# An antibody Fv against a heavy-metal-associated domain

The target is a heavy-metal-associated domain-containing protein from Actinomycetes, possibly just one domain of it.

Target sequence: MIETRHTVLGMVCSHCADIVGEEIGRVPGVTDVRVDIAAETVVVRADRPVPRAHIHAAVEEAGYTPGPPPPEPPATPRS

Starting antibody Fv: VH: QVQLKQSGPGLVQPSQSLSITCTVSGFSLSNASVHWVRQSPGKGLEWLGVIYAEDTILYNTPFTSRLSINKDNSKSQVFFKMNSLQSNDTAIYYCARSDKEHRRVMAYWGQGTLVTVSA VL: DILLTQSPVILSVSPGERVSFSCRASQSIDNRLHWYQQRTNGSPRLLIKYASSSVDGIPSRFSGSGSGTDFTLSINSVESEDIADYYCQQSDQPLRTFGAGTKLELK

Here is the predicted structure of the unmutated complex.
Amino acid sequence: MIETRHTVLGMVCSHCADIVGEEIGRVPGVTDVRVDIAAETVVVRADRPVPRAHIHAAVEEAGYTPGPPPPEPPATPRS
Amino acid sequence: QVQLKQSGPGLVQPSQSLSITCTVSGFSLSNASVHWVRQSPGKGLEWLGVIYAEDTILYNTPFTSRLSINKDNSKSQVFFKMNSLQSNDTAIYYCARSDKEHRRVMAYWGQGTLVTVSA
Amino acid sequence: DILLTQSPVILSVSPGERVSFSCRASQSIDNRLHWYQQRTNGSPRLLIKYASSSVDGIPSRFSGSGSGTDFTLSINSVESEDIADYYCQQSDQPLRTFGAGTKLELK
């Protein structure tokens, strides 16, 4: 299980997120796609390495703009 | 009226580079993607790559190391360069614009550029 | 890569006959299959998109059907201008592939 994070600009509603998720899901190796509209972030899970250019192409195919790599998520909070 | 016009035919020596310019009219390169496809007797139609409206570039895997696609939106031109040509690269090379609704299909094609790599 | 197998290699028909072109994909591609025509010395011309959707400017005698792995392009009454090669192309994955083509000729 390989997980990568991507910025996708222009998603403003759940329908936009569905379109993006479907296009990315067609990329060979992709098993799960999660979209966070507010963060403009897509998390891609795959059973093999997926080239970043293929994810960006899927975003463009959906009609949206790939953005700069998102910042690394913060570590799990500690008390 | 959508048109794609390609630079003329070429004779290329082995190991040299190929350059083709696709000049477009009737649309803006900032609103459409342009694909490159070649056609040869040995391999038929082969998709080579695409440059998207938002400047993402994708190459077909065998060509990644020797193919370069760029564009200049203000000149309405897409540039195709392929290095290290061999005789099996002899083909007709096409540029094509995506369908308006579906960017995965090639709705408008250039006239093609015949490229011959001498033996 | 997704392999597209077109059959037959050559179709010979008389004017006015109905003809069908077959394209089979090596895995399911849903409806993401497109058909192109190429006349001698011409560029490819998009005929049918997404298995069955019409394209502006294409004669209504052209139609497409199928989904999954088996797809068909049909001409319900062949005309002499339809002499050409016909190709299928998949767009299910970012890397596009084409079939080897079927040649249509008139008897």

The site on the target includes helical residues Glu23, Arg26, Ala53, His54, His56, Ala57, Glu60 and Glu61, with Val27, Pro28, Thr65 and Pro66 in loops. Antibody residues are numbered sequentially along each chain.

All structures and binding outcomes here are computed, and none has been checked by experiment. Each mutant is made from the running best and compared with it.

## The heavy-chain loops

Q: What does swapping heavy-chain Arg103 to Asn and Val105 to Ala do to the interaction?

A: It is predicted to tighten it, and both swaps are carried forward. In CDR-H3, Arg103 only grazes target Glu60, Glu61 and Gly63, whereas the shorter Asn settles against Glu61. Position 105 has no steady target contact as either Val or Ala. The new packing may help, but neither swap is tested alone.

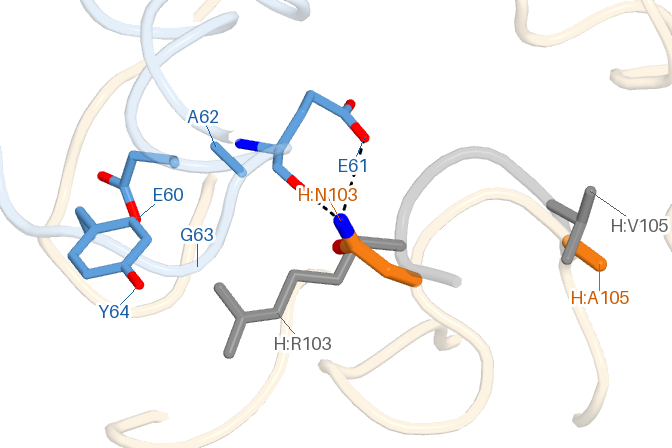
Heavy-chain Arg103 to Asn and Val105 to Ala near target Glu60, Glu61 and Gly63, with old side chains gray, new ones orange and target residues blue. Dashes in these pictures mark polar contacts in a single prediction; the description keeps to bonds found in a majority of the models.

Q: Does the heavy-chain Thr56 to His mutant outperform the running best?

A: No, it is predicted to bind far worse. Thr56, in CDR-H2, rests against target His56, Ala57 and Glu60, and hydrogen-bonds to Glu60 through both side-chain and backbone atoms. The mutant cannot be placed reliably on the target. A bulky ring probably does not fit where the small hydroxyl-bearing side chain sits.

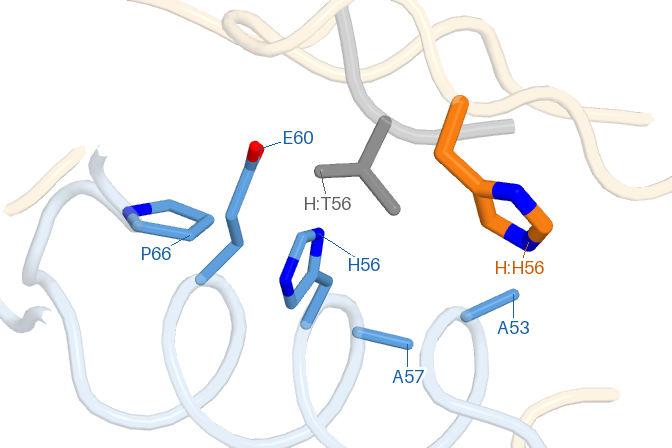
Heavy-chain Thr56 to His beside target His56, Ala57 and Glu60.

Q: I only have budget for mutants that improve binding. Does heavy-chain Glu54 to Asp qualify?

A: It doesn't; predicted binding falls sharply. Glu54, also in CDR-H2, makes a backbone hydrogen bond to target Glu60 and lies against Glu60 and Thr65. Asp loses these contacts, touches Pro66 and brings its negative charge close to Glu60. Heavy-chain Thr56 also loses its hydrogen bonds to Glu60 and its contact with Ala57. The shorter acid may repel Glu60 enough to unseat the loop.

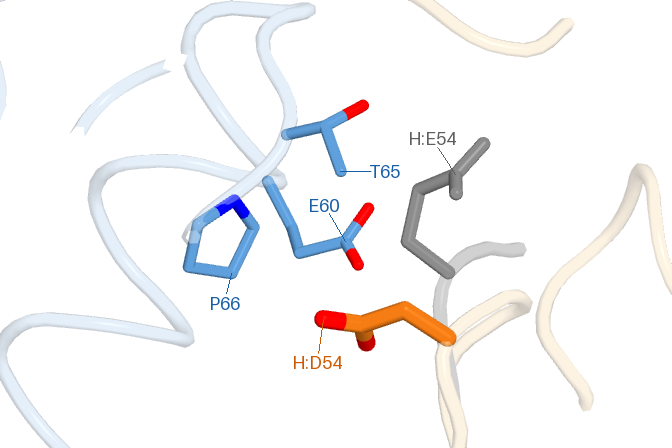
Heavy-chain Glu54 to Asp with target Glu60, Thr65 and Pro66.

## Around target His54, Glu23 and Arg26

Q: With light-chain Leu95 swapped to Asn, would the binder hold the target more firmly?

A: No, less firmly, according to the prediction. Leu95 in CDR-L3 leans on target His54, while Asn makes no lasting contact. A nonpolar side chain likely covers the histidine ring better than a small amide that prefers water.

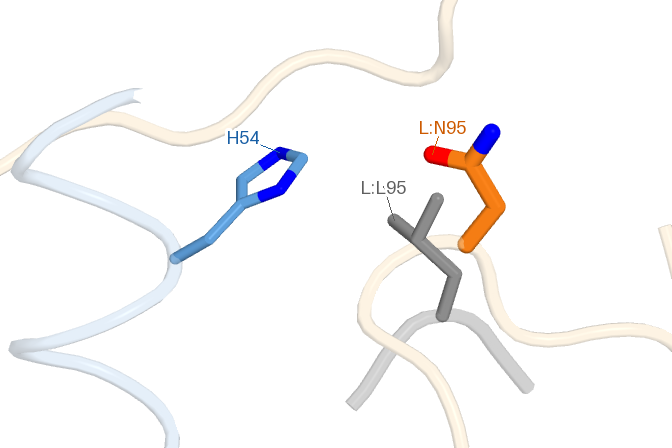
Light-chain Leu95 to Asn next to target His54.

Q: What's the verdict on light-chain Arg32 to Phe?

A: Neutral: predicted binding is about the same, so Arg stays. In the running best, this CDR-L1 arginine forms a salt bridge with target Glu23 but also lies against the like-charged Arg26. Phe keeps the packing on Arg26 and gives up both the attraction and the repulsion, which may roughly cancel. Elsewhere, heavy-chain Leu58 picks up target Ala53, and heavy-chain Arg104 comes close to the positive charge of Arg26.

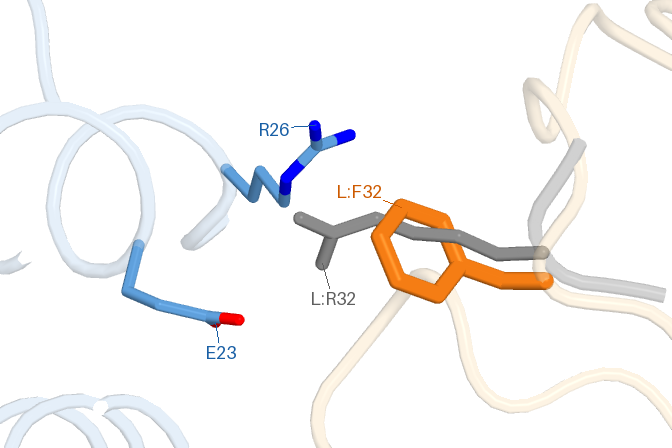
Light-chain Arg32 to Phe with target Glu23 and Arg26.

Q: How does heavy-chain Arg104 to Asn affect the interaction?

A: It loosens the modelled interaction greatly. Arg104 reaches from CDR-H3 to form a salt bridge with target Glu23, and with Asn no dependable binding pose emerges. Asn is shorter and uncharged, so this acidic part of the site probably needs the arginine's reach, its charge or both.

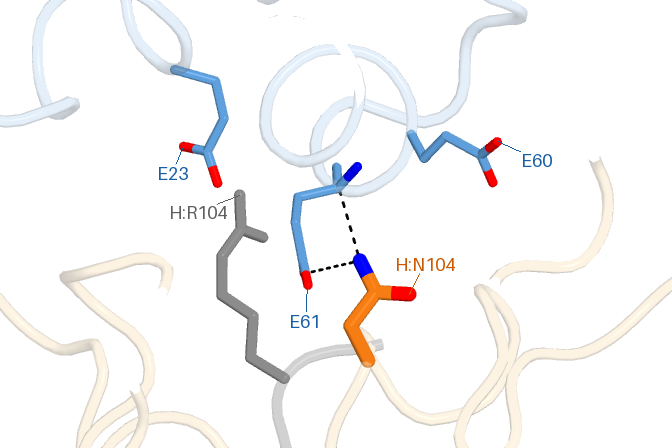
Heavy-chain Arg104 to Asn with target Glu23, Glu60 and Glu61.

Q: Is it fair to say that light-chain Asp30 to Trp beats the running best?

A: No, it falls far short in predicted binding. Asp30 in CDR-L1 pairs with target Arg26 in a salt bridge. Tryptophan can stack on arginine, but here it only brushes it, so the mutant seems to surrender a charge pair for little in return.

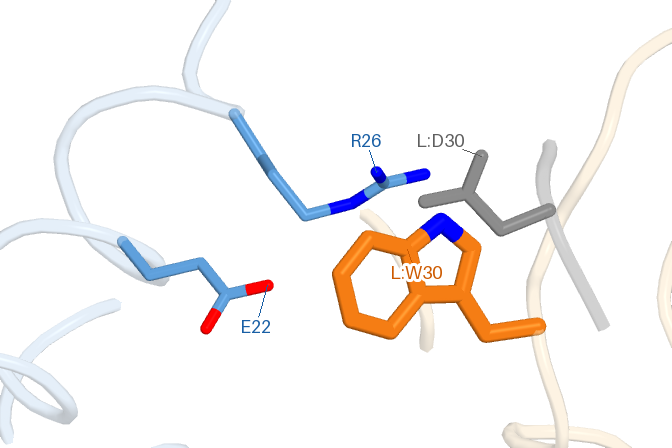
Light-chain Asp30 to Trp near target Glu22 and Arg26.

## Around target Ala57, Glu60 and Glu61

Q: If only gains in binding count, does heavy-chain Thr56 to Ala with Asn103 to Asp make the cut?

A: It doesn't; computed binding drops steeply. The mutant has no trustworthy pose. Ala lacks the hydroxyl that Thr56 offers target Glu60, and Asp puts a negative charge where Asn103 touches target Glu61. Either could do harm, and their effects cannot be separated here.

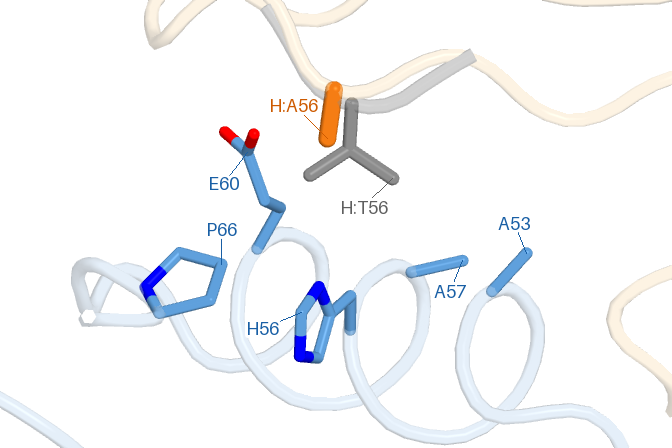
Heavy-chain Thr56 to Ala, laid onto the earlier design's pose, beside target His56, Ala57 and Glu60.

Q: Would heavy-chain Glu54 to Ala give a firmer hold on the target?

A: Yes, the predicted hold is firmer, and this mutant becomes the running best. Ala keeps the backbone hydrogen bond to target Glu60 and the contact with Thr65, losing only the packing on Glu60. Taken with the Asp mutant, this suggests that the backbone does the useful work, while an acid beside Glu60 is a burden.

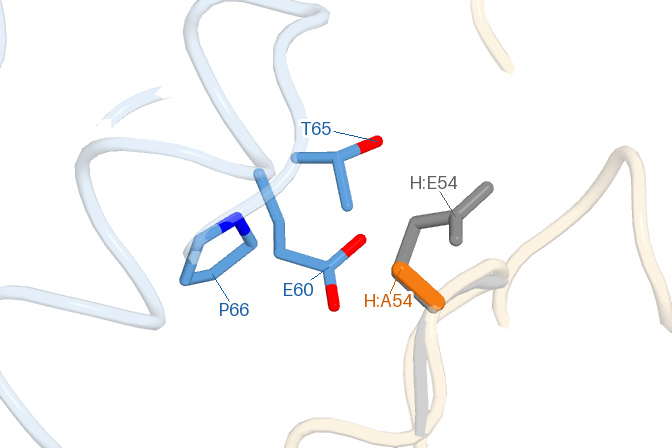
Heavy-chain Glu54 to Ala with target Glu60, Thr65 and Pro66.

Q: And the verdict on light-chain Pro94 to Leu?

A: Favourable: predicted binding improves, and the swap is kept. In the running best, Pro94 in CDR-L3 touches only target Ala57, while Leu spreads across His54, Ala57 and Glu61. Light-chain Arg32 loses its salt bridge with target Glu23, and light-chain Gln93 its contact with target Pro28. Fuller nonpolar coverage of the helix appears to outweigh those losses.

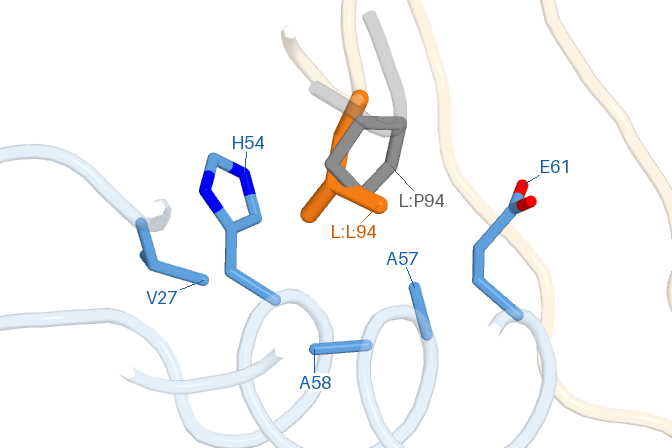
Light-chain Pro94 to Leu among target His54, Ala57 and Glu61.

Q: What does heavy-chain Tyr52 to Thr do to the interaction?

A: It is expected to loosen it severely. Tyr52 in CDR-H2 lies across target Ala57, Glu60 and Glu61 and hydrogen-bonds to Glu61. Thr reaches only Glu60, touching it and forming a hydrogen bond, while heavy-chain Thr56 loses its packing and backbone bond there.

Contacts do appear elsewhere: heavy-chain Ala54 with target Pro66, heavy-chain Thr56 with target Ala53, and light-chain Arg32 with target Glu23. They apparently cannot replace a broad ring with a hydroxyl at its tip.

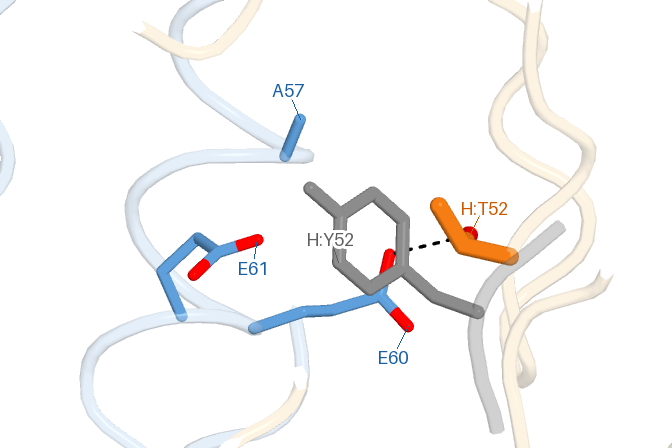
Heavy-chain Tyr52 to Thr with target Ala57, Glu60 and Glu61.

Q: Does heavy-chain Tyr52 to Arg with Thr56 to Val outperform the running best?

A: No, it underperforms badly in the prediction. No convincing pose is found. Arg might seem suited to the target's glutamates, but it replaces the ring covering Ala57, Glu60 and Glu61. Val has the shape of Thr without the hydroxyl for Glu60. Either swap, or both, could be responsible.

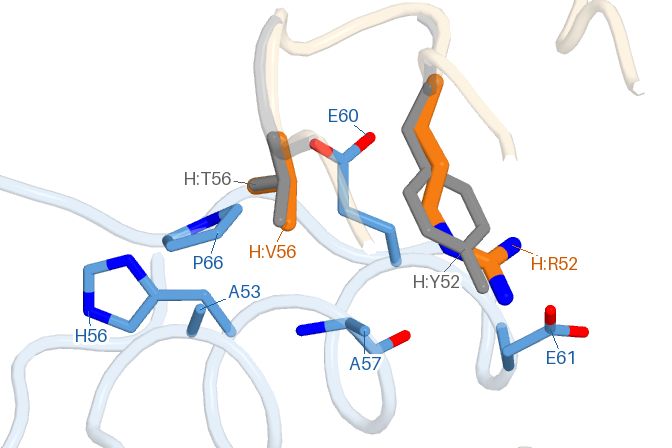
Heavy-chain Tyr52 to Arg and Thr56 to Val, laid onto the earlier design's pose, near target Ala57, Glu60 and Glu61.

## Across the light-chain and heavy-chain loops

Q: On a budget reserved for better binders, does light-chain Ile29 to Val qualify?

A: It doesn't; predicted binding is flat, and Ile stays. Neither side chain at this CDR-L1 position steadily touches the target, so trimming one carbon probably leaves the binding surface much as it is.

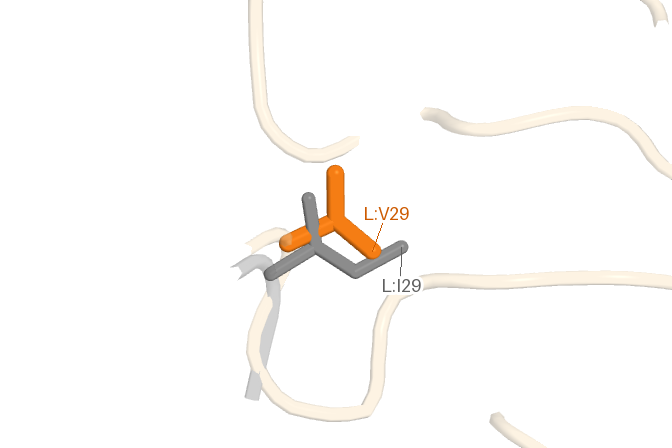
Light-chain Ile29 to Val, with no target residue near enough to draw.

Q: Would heavy-chain Tyr52 to Asp with Ala54 to Pro hold the target more firmly?

A: No, the modelled hold is far weaker. This mutant has no reliable pose. Asp trades the tyrosine ring for a negative charge facing target Glu60 and Glu61. Pro restricts the backbone and lacks an amide hydrogen, so it could disrupt the backbone bond between Ala54 and target Glu60. The blame cannot be assigned to one swap.

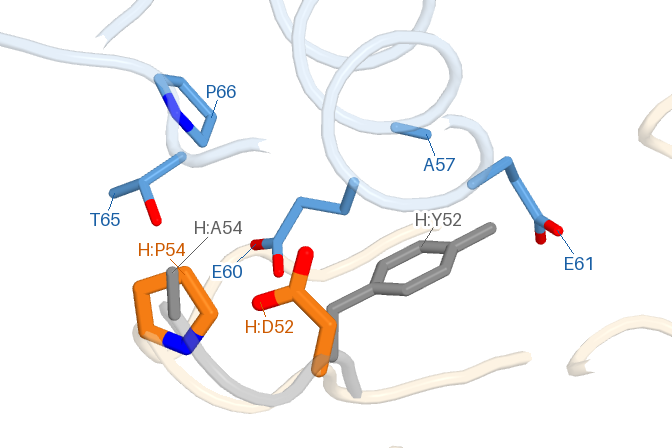
Heavy-chain Tyr52 to Asp and Ala54 to Pro, laid onto the earlier design's pose, near target Glu60, Glu61 and Thr65.

Q: What's the verdict on heavy-chain Val34 to Ile with Lys100 to Ala?

A: Neutral, with predicted binding essentially unchanged, so neither is kept. Position 34 in CDR-H1 and position 100 in CDR-H3 make no steady target contact before or after. The lysine may be too remote for its charge to matter.

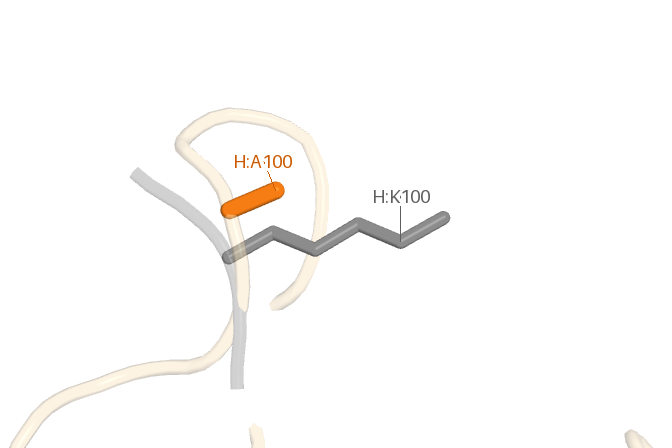
Heavy-chain Lys100 to Ala, with no target residue within drawing range.

Q: What do heavy-chain Asn31 to Ser and light-chain Ser53 to Thr do to the interaction?

A: Nothing notable; the predicted interaction holds, and the running best stands. These mild polar swaps lie in CDR-H1 and CDR-L2, where neither the old nor the new residues stay in touch with the target.

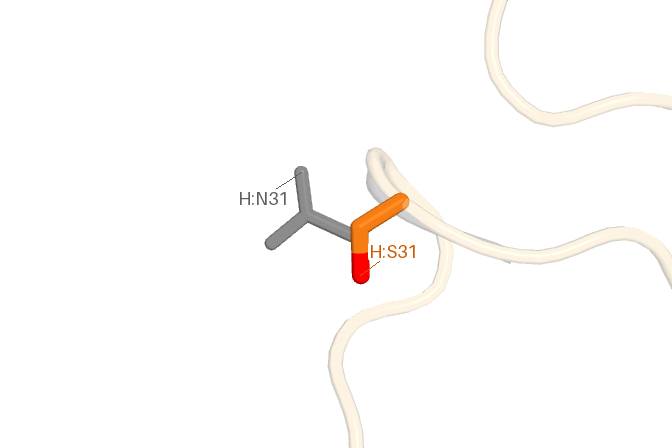
Heavy-chain Asn31 to Ser, with no target residue close enough to show.

## The interface as a whole

The best design carries heavy-chain Glu54 to Ala, Arg103 to Asn and Val105 to Ala, plus light-chain Pro94 to Leu. Its interface is modelled with confidence, and it is predicted to bind far better than the start.

Final sequence: VH: QVQLKQSGPGLVQPSQSLSITCTVSGFSLSNASVHWVRQSPGKGLEWLGVIYAADTILYNTPFTSRLSINKDNSKSQVFFKMNSLQSNDTAIYYCARSDKEHNRAMAYWGQGTLVTVSA VL: DILLTQSPVILSVSPGERVSFSCRASQSIDNRLHWYQQRTNGSPRLLIKYASSSVDGIPSRFSGSGSGTDFTLSINSVESEDIADYYCQQSDQLLRTFGAGTKLELK

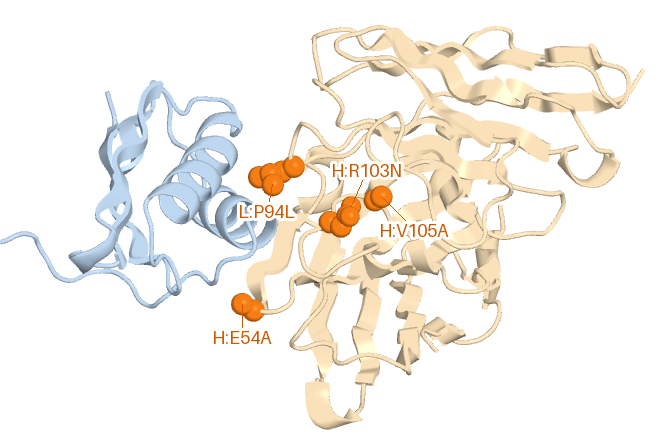
The final complex, with the target pale blue, the binder pale orange and side chains that differ from the start as orange spheres.

Q: What does this target want from a binder?

A: The predictions favor a close fit on the target helix bearing Ala57, Glu60 and Glu61. On the heavy chain, that means Tyr52 for its ring and its bond to Glu61, a small neutral residue at 54 with its backbone free to bond to Glu60, and the compact hydroxyl of Thr56. On the light chain, they favor nonpolar side chains near target His54: Leu at 94 and, in the earlier design where it is tested, Leu at 95.

They also favor well-placed opposite charges. In the final model, heavy-chain Arg104 forms salt bridges with target Glu23 and Glu61, and light-chain Arg96, never swapped, pairs with Glu61. Light-chain Asp30 fares much better than Trp, although its bridge to target Arg26 is not a steady feature of the final model. Light-chain position 32 accepts either Arg or Phe.

The predictions argue against an acid at heavy-chain 54, a bulky ring at heavy-chain 56, and giving up heavy-chain Tyr52 or Arg104. Mutants that change only positions out of contact with the target make little predicted difference.